Researcher: A lone histidine sits on a strand of this site, among aliphatic side chains, prolines and scattered charges. The target is a tail assembly chaperone from Nocardia, possibly just one domain of it, and the binder is an 83-residue minibinder.

Target sequence: MTARRLSIKDFEEQALAALGQPPGYTLVLDDDAGEIHIPHPLLVADERLAEIEAVQTGSDLDRDTVTDPDTGAQHSIPATPAAIGGVAAEPTQVRLARAVLGRADHETFLAHGGKSAHVALAWEAMAAEVKAAAPKPSR

Starting binder: GGGSGGSFDPEEFMRDLEELEQLPQDLYDVDPKEDPKKFDEANVKYLKQRIKVLKKVKPSPRLEERLKEAEQYLKEAEERLAQ

This is the structural model for those sequences.
Amino acid sequence: MTARRLSIKDFEEQALAALGQPPGYTLVLDDDAGEIHIPHPLLVADERLAEIEAVQTGSDLDRDTVTDPDTGAQHSIPATPAAIGGVAAEPTQVRLARAVLGRADHETFLAHGGKSAHVALAWEAMAAEVKAAAPKPSR
Amino acid sequence: GGGSGGSFDPEEFMRDLEELEQLPQDLYDVDPKEDPKKFDEANVKYLKQRIKVLKKVKPSPRLEERLKEAEQYLKEAEERLAQ
Repeated sequence: MTARRLSIKDFEEQALAALGQPPGYTLVLDDDAGEIHIPHPLLVADERLAEIEAVQTGSDLDRDTVTDPDTGAQHSIPATPAAIGGVAAEPTQVRLARAVLGRADHETFLAHGGKSAHVALAWEAMAAEVKAAAPKPSR
Repeated sequence: GGGSGGSFDPEEFMRDLEELEQLPQDLYDVDPKEDPKKFDEANVKYLKQRIKVLKKVKPSPRLEERLKEAEQYLKEAEERLAQ
């Protein structure tokens, strides 16, 4: 049996078709302000996906190091207050929307009344459908 | 064994670290300007857990500063919630 051969683009199209999903959402801004695109998780480059995951886990935030009294190992724990580079961190939904849209599109989105929570919700909904469609590990 | 001692429990400590990692998720999702009460309710839970962990780890002058800071933040959050 010969392995299946697909271009990367063809694979992405087939994967989205199997989910019944578009390649993301295009948000049309009022009054000729343009469009912004919320990409589908399957179409996001690895580097941007890593940035998104860092926000979701909080690993983009400042952390403190403490020493395990039993083993001497170093542990990383969240800082208080939540900060990035010593500056108070914006809410997770804001940071997630920025990572998903990119800085420029996020700024434009907010300037036209957009809410970061809606971008976060859209991203999470698409990601959840991908997870639900994937084969689950079984015994 | 029937060993005695108020001693360190490594498995409990690791669970405490895991909970400390998870609690900020409730905090990070709340804008303190829009819902200060919900923020402080999550903040109190987080700060109590952070203090619990900080009291179990190896002491240092830096740790003492962090502990005092967390205790002050906790006092302030609880005072705001009591209003």

How do they fit together?

Modeller: All structures and binding effects here are computed, not measured. The binder's first helix lies along that histidine, H75, and the target's I77 and P78. Its second and third helices meet the target's D64 and T80, and the loop between them runs beside the target's V66 and T67.

Researcher: What happens with R to L at position 50, in the binder's second helix?

Modeller: The candidate ranks about the same, so the starting design stays. R50 forms a salt bridge with the target's D64 and hydrogen bonds to T80 and the P78 backbone. Leucine only rests against T80, while the binder's R66 picks up A79. That polar network seems dispensable.

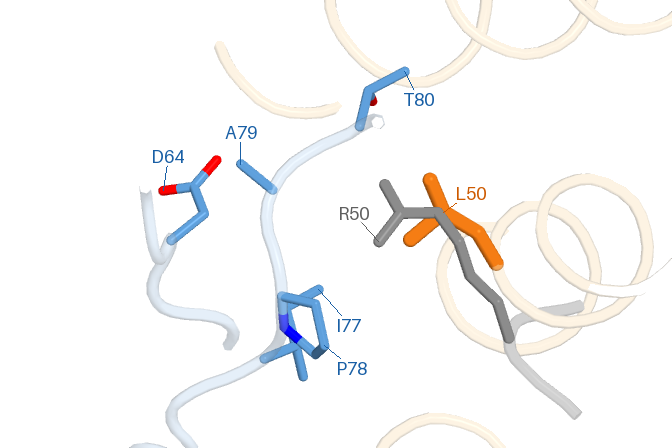
R to L at position 50 near the target's D64, P78 and T80, with the old side chain gray, the new one orange and target residues blue. In every panel, a dashed line is a polar contact in that particular model; the discussion ignores those that don't recur across predictions.

Researcher: And L to I at position 17 with P to M at position 24, both in the first helix?

Modeller: The pair is predicted to strengthen binding and becomes the best design so far. I17 keeps the target's H75 and adds I77, while M24 keeps P78 and reaches L61. Broader nonpolar contact plausibly helps, though neither change can take the credit alone.

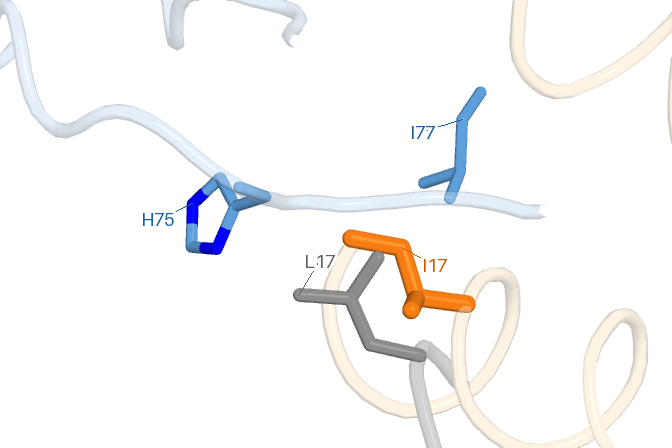
L to I at position 17, with the target's H75 and I77.

Researcher: How about D to G at position 31, in a loop, with E to K at position 69, in the third helix?

Modeller: That ranks worse and is dropped. Beforehand, D31 touches the target's P91 and E69 touches P81. Afterwards there is no reliable prediction of how the binder sits, so contacts cannot explain the result.

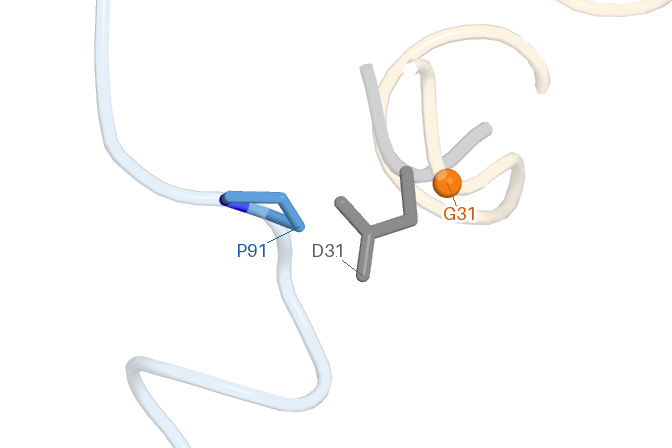
D to G at position 31, with the target's P91.

Researcher: What does Y to M at position 28, in the first helix, do?

Modeller: The modelled interaction gets stronger, and this is now the best design so far. Tyrosine lies against the target's L61, A89 and E90 and hydrogen bonds to the A88 backbone. Methionine retains L61 and the backbone hydrogen bond with T92, and trades the rest for A82, which the binder's M24 now also reaches. A flexible nonpolar chain may fit this patch better than a rigid ring.

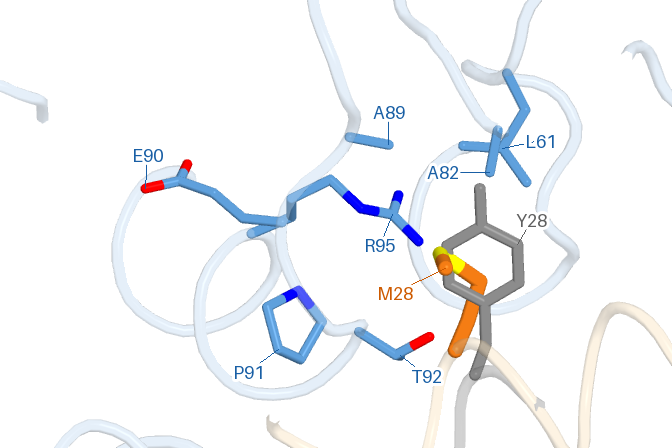
Y to M at position 28, with the target's L61, A82, A89 and T92.

Researcher: Suppose we combine V to A at position 30, in a loop, with R to E at position 50?

Modeller: Predicted binding is essentially unchanged, and neither is kept. Position 30 only grazes the target's P91 either way. E50 loses D64 and P78 but still hydrogen bonds to T80, and the binder's Y46 shifts from P78 and A79 to T80. Even reversed charge appears tolerable here.

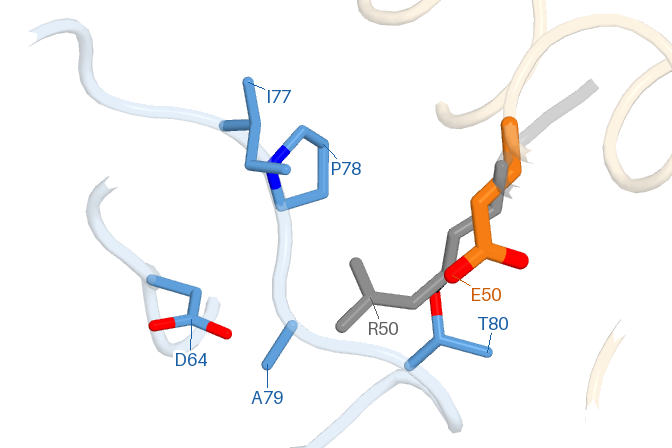
R to E at position 50, with the target's D64, P78 and T80.

Researcher: And R to M at position 50?

Modeller: It ranks about level, so arginine stays. Methionine replaces the salt bridge and hydrogen bonds with packing against the target's I77 and T80. The binder's R66 gains contacts with D64 and T80, which may compensate.

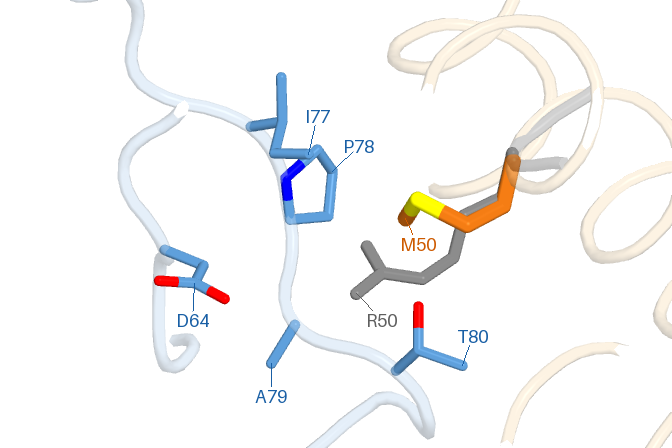
R to M at position 50, with the target's D64, I77 and T80.

Researcher: What about V to I at position 30 with L to H at position 54, in the second helix?

Modeller: This candidate is expected to be a weaker binder and is set aside. Before and after, position 30 merely brushes the target's P91, and position 54 its V66 and I77. Elsewhere, the binder's M28 loses L61, and Y46 loses P78 and A79. A polar ring may be awkward beside nonpolar neighbours, but the cause isn't isolated.

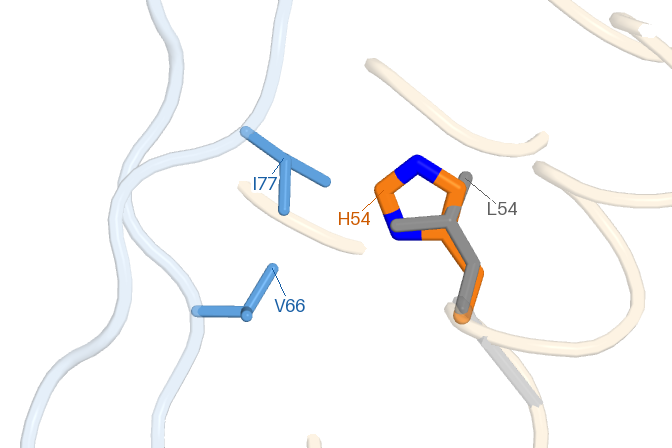
L to H at position 54, with the target's V66 and I77.

Researcher: How does V to Y at position 57, in a loop, fare with R to Y at position 62, in the third helix?

Modeller: The modelled interaction gets weaker, so both are discarded. Valine touches just the target's V66, whereas Y57 also reaches T67 and D68 and hydrogen bonds to H75. Position 62 stays at the fringe. Meanwhile the binder's F8 loses D68, P69 and D70, so the new ring at 57 may be displacing an existing contact.

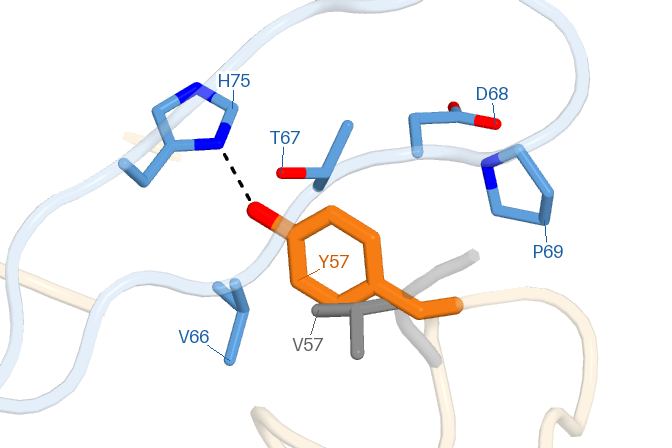
V to Y at position 57, with the target's V66, T67, D68 and H75.

Researcher: What comes of M to S at position 28?

Modeller: It ranks far worse, and methionine stays. Serine preserves the backbone hydrogen bond with the target's T92 but loses L61 and A82. Together with the tyrosine result, this suggests the position needs nonpolar reach of the right shape, and that the backbone bond is not enough.

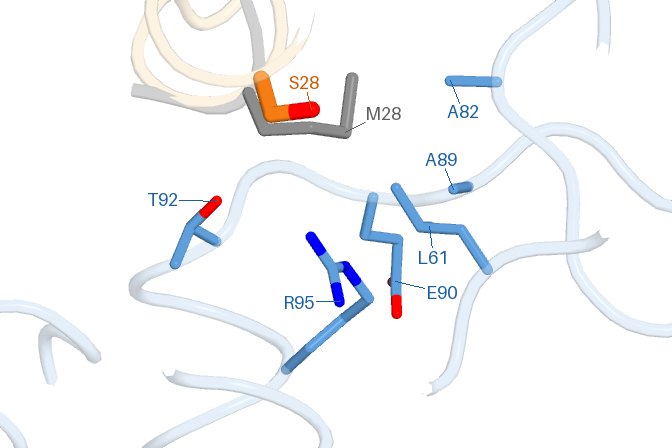
M to S at position 28, with the target's L61, A82 and T92.

Researcher: And D to W at position 31?

Modeller: That is predicted to weaken binding and isn't kept. Tryptophan retains the target's P91 and adds V94, but the binder's distant F8 loses D68, P69 and D70. The bulk may shift how the whole binder sits, costing more than it gains.

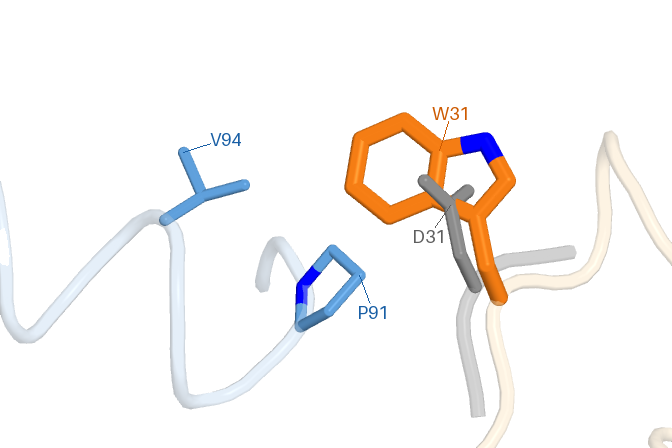
D to W at position 31, with the target's P91 and V94.

Researcher: What about E to D at position 21, in the first helix?

Modeller: This is expected to be a stronger binder and becomes the best design so far. The shorter acid keeps the salt bridge with the target's R63 and stops touching P78. The binder's Y46 trades its backbone hydrogen bonds with P78 and A79 for one to T80, and M28 loses L61. Aspartate may hold the charge pair more neatly, though the contacts don't clearly explain the gain.

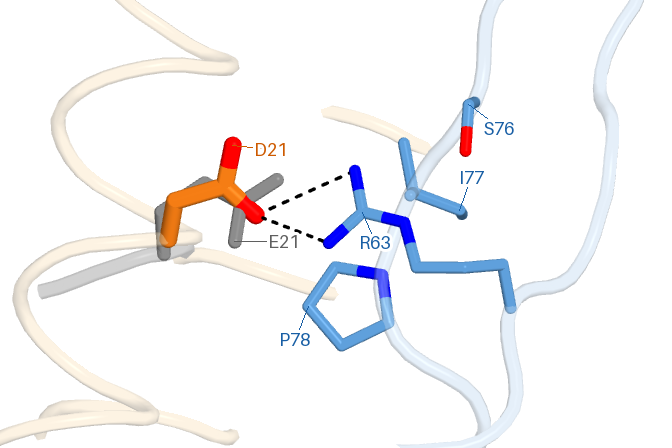
E to D at position 21, with the target's R63 and P78.

Researcher: And next door, L to I at position 20?

Modeller: The ranking hardly moves, so leucine remains. Isoleucine keeps the target's I77 but loses P78, as does the binder's Y46. Those P78 contacts appear to have some slack.

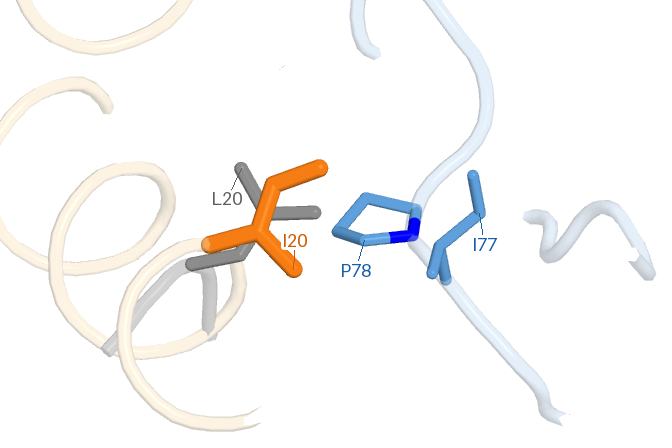
L to I at position 20, with the target's I77 and P78.

Researcher: What does G to S at position 2 do?

Modeller: It leaves predicted binding about the same and isn't adopted. This is the binder's glycine-rich tail, where neither residue makes lasting contact with the target.

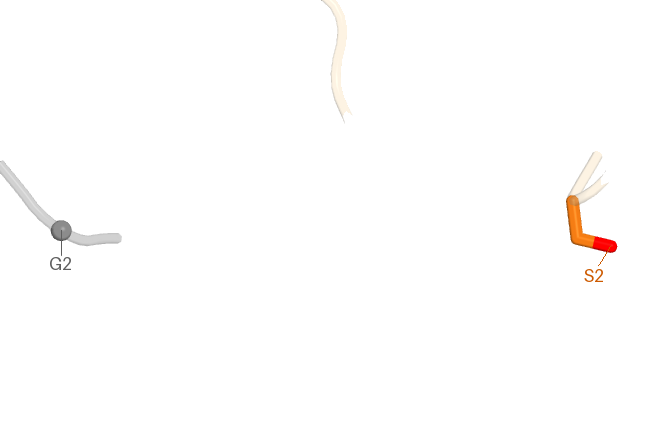
G to S at position 2, with the old binder laid onto the new pose and no target residue close enough to draw.

Researcher: How about K to A at position 58, in the loop after the second helix?

Modeller: The two rank much alike, and lysine stays. Alanine preserves the packing and backbone hydrogen bond with the target's T67 and adds P69. The long charged side chain seems unnecessary for a link made through the main chain.

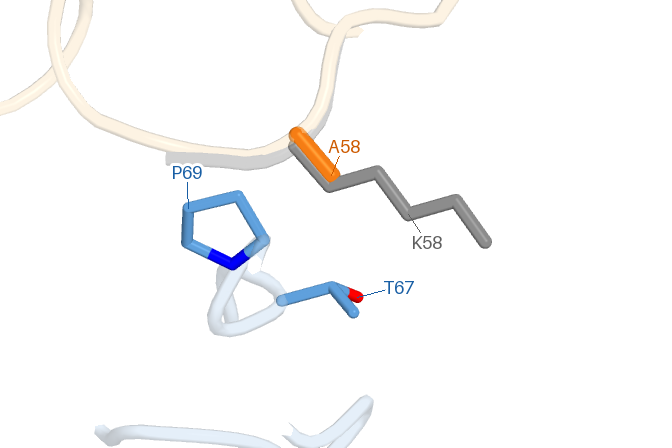
K to A at position 58, with the target's T67 and P69.

Researcher: What happens with R to L at position 50 now that the first helix has changed?

Modeller: Again the modelled interaction is about as strong, and arginine is retained. Leucine gives up the target's D64 and the hydrogen bonds to P78 and T80, while still leaning on T80. The tolerance holds in this background too.

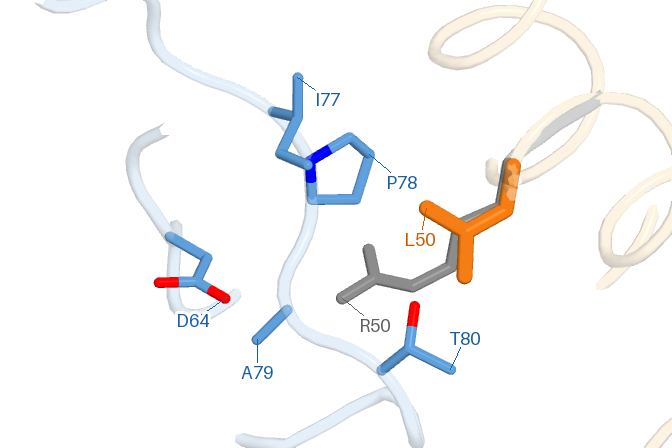
R to L at position 50, with the target's D64, P78 and T80.

Researcher: And V to I at position 57?

Modeller: It ranks about even and is not carried forward. Isoleucine extends from the target's V66 to D68 and H75, but the binder's I17 loses H75 and K58 loses T67. The gains and losses may simply cancel.

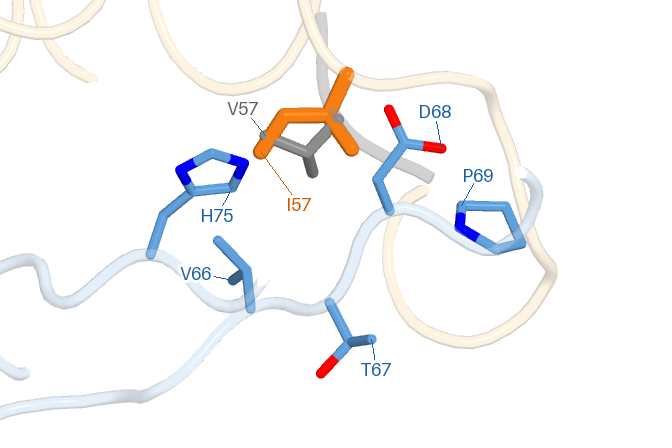
V to I at position 57, with the target's V66, T67, D68 and H75.

Researcher: What about R to K at position 50 with L to F at position 54?

Modeller: The pair is predicted to weaken binding greatly and is dropped. Lysine reproduces arginine's contacts with the target's D64, P78 and T80. Phenylalanine presses on V66 and I77, which leucine only skims, and the binder's Y46 swings from T80 to the P78 and A79 backbone. Crowding by the ring is possible, but the contacts don't account for so large a loss.

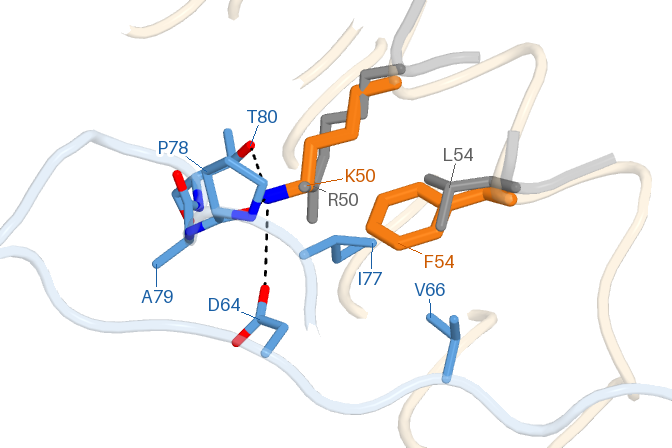
R to K at position 50 and L to F at position 54, with the target's D64, V66, I77, P78 and T80.

Researcher: And R to K at position 50 with K to G at position 58?

Modeller: This is expected to be a far weaker binder, so neither change is kept. K50 holds the target's P78 and T80, but both it and the binder's R62 are left without a salt bridge to D64. G58 loses T67 altogether. Since alanine keeps that link, glycine's flexibility may loosen the loop. However, lysine at 50 appears in both of these poor candidates and never alone, so it may share the blame.

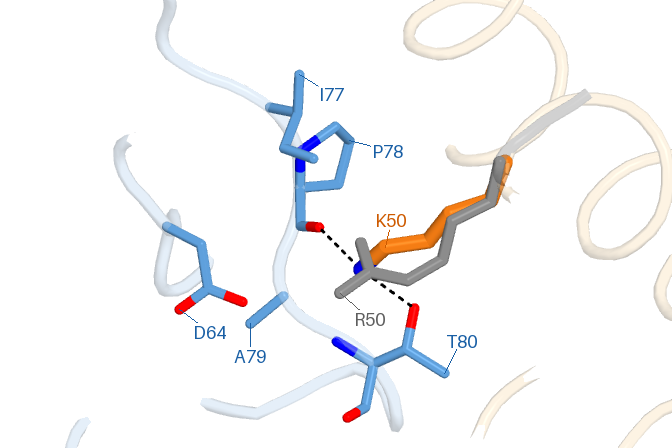
R to K at position 50, with the target's D64, P78 and T80.

Researcher: Which design comes out best overall?

Modeller: The one carrying L to I at position 17, E to D at position 21, P to M at position 24 and Y to M at position 28. It ranks far better than the start, and its interface is predicted with confidence.

Final binder: GGGSGGSFDPEEFMRDIEELDQLMQDLMDVDPKEDPKKFDEANVKYLKQRIKVLKKVKPSPRLEERLKEAEQYLKEAEERLAQ

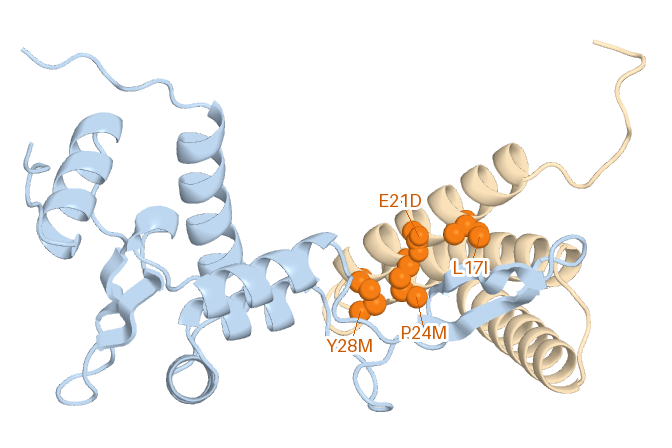
The whole final complex, with the target pale blue, the binder pale orange and side chains that differ from the start as orange spheres.

Researcher: So what does this target want from a binder?

Modeller: The predictions favor a first helix with well-fitted nonpolar side chains. Binder positions 17 and 20 take aliphatic residues against the target's H75, I77 and P78, and methionine at 24 spans L61, P78 and A82. The clearest preference is methionine at 28, beside A82 and A89, with its backbone bonded to T92. Position 21 favors a short acid facing R63.

Around that core, the favored designs keep the binder's F8 against the target's D68 to D70, Y46 and Y73 near T80, and the backbone of 58 paired with T67. Position 50 accepts arginine, leucine, methionine or glutamate, so its salt bridge looks optional.

The predictions argue against serine at 28 and tryptophan at 31. Less certainly, because they appear only in paired changes, they also disfavor rings at 54 or 57, glycine at 31 or 58, and lysine at 50. Extra contact alone does not ensure stronger predicted binding, especially when existing contacts are lost with it.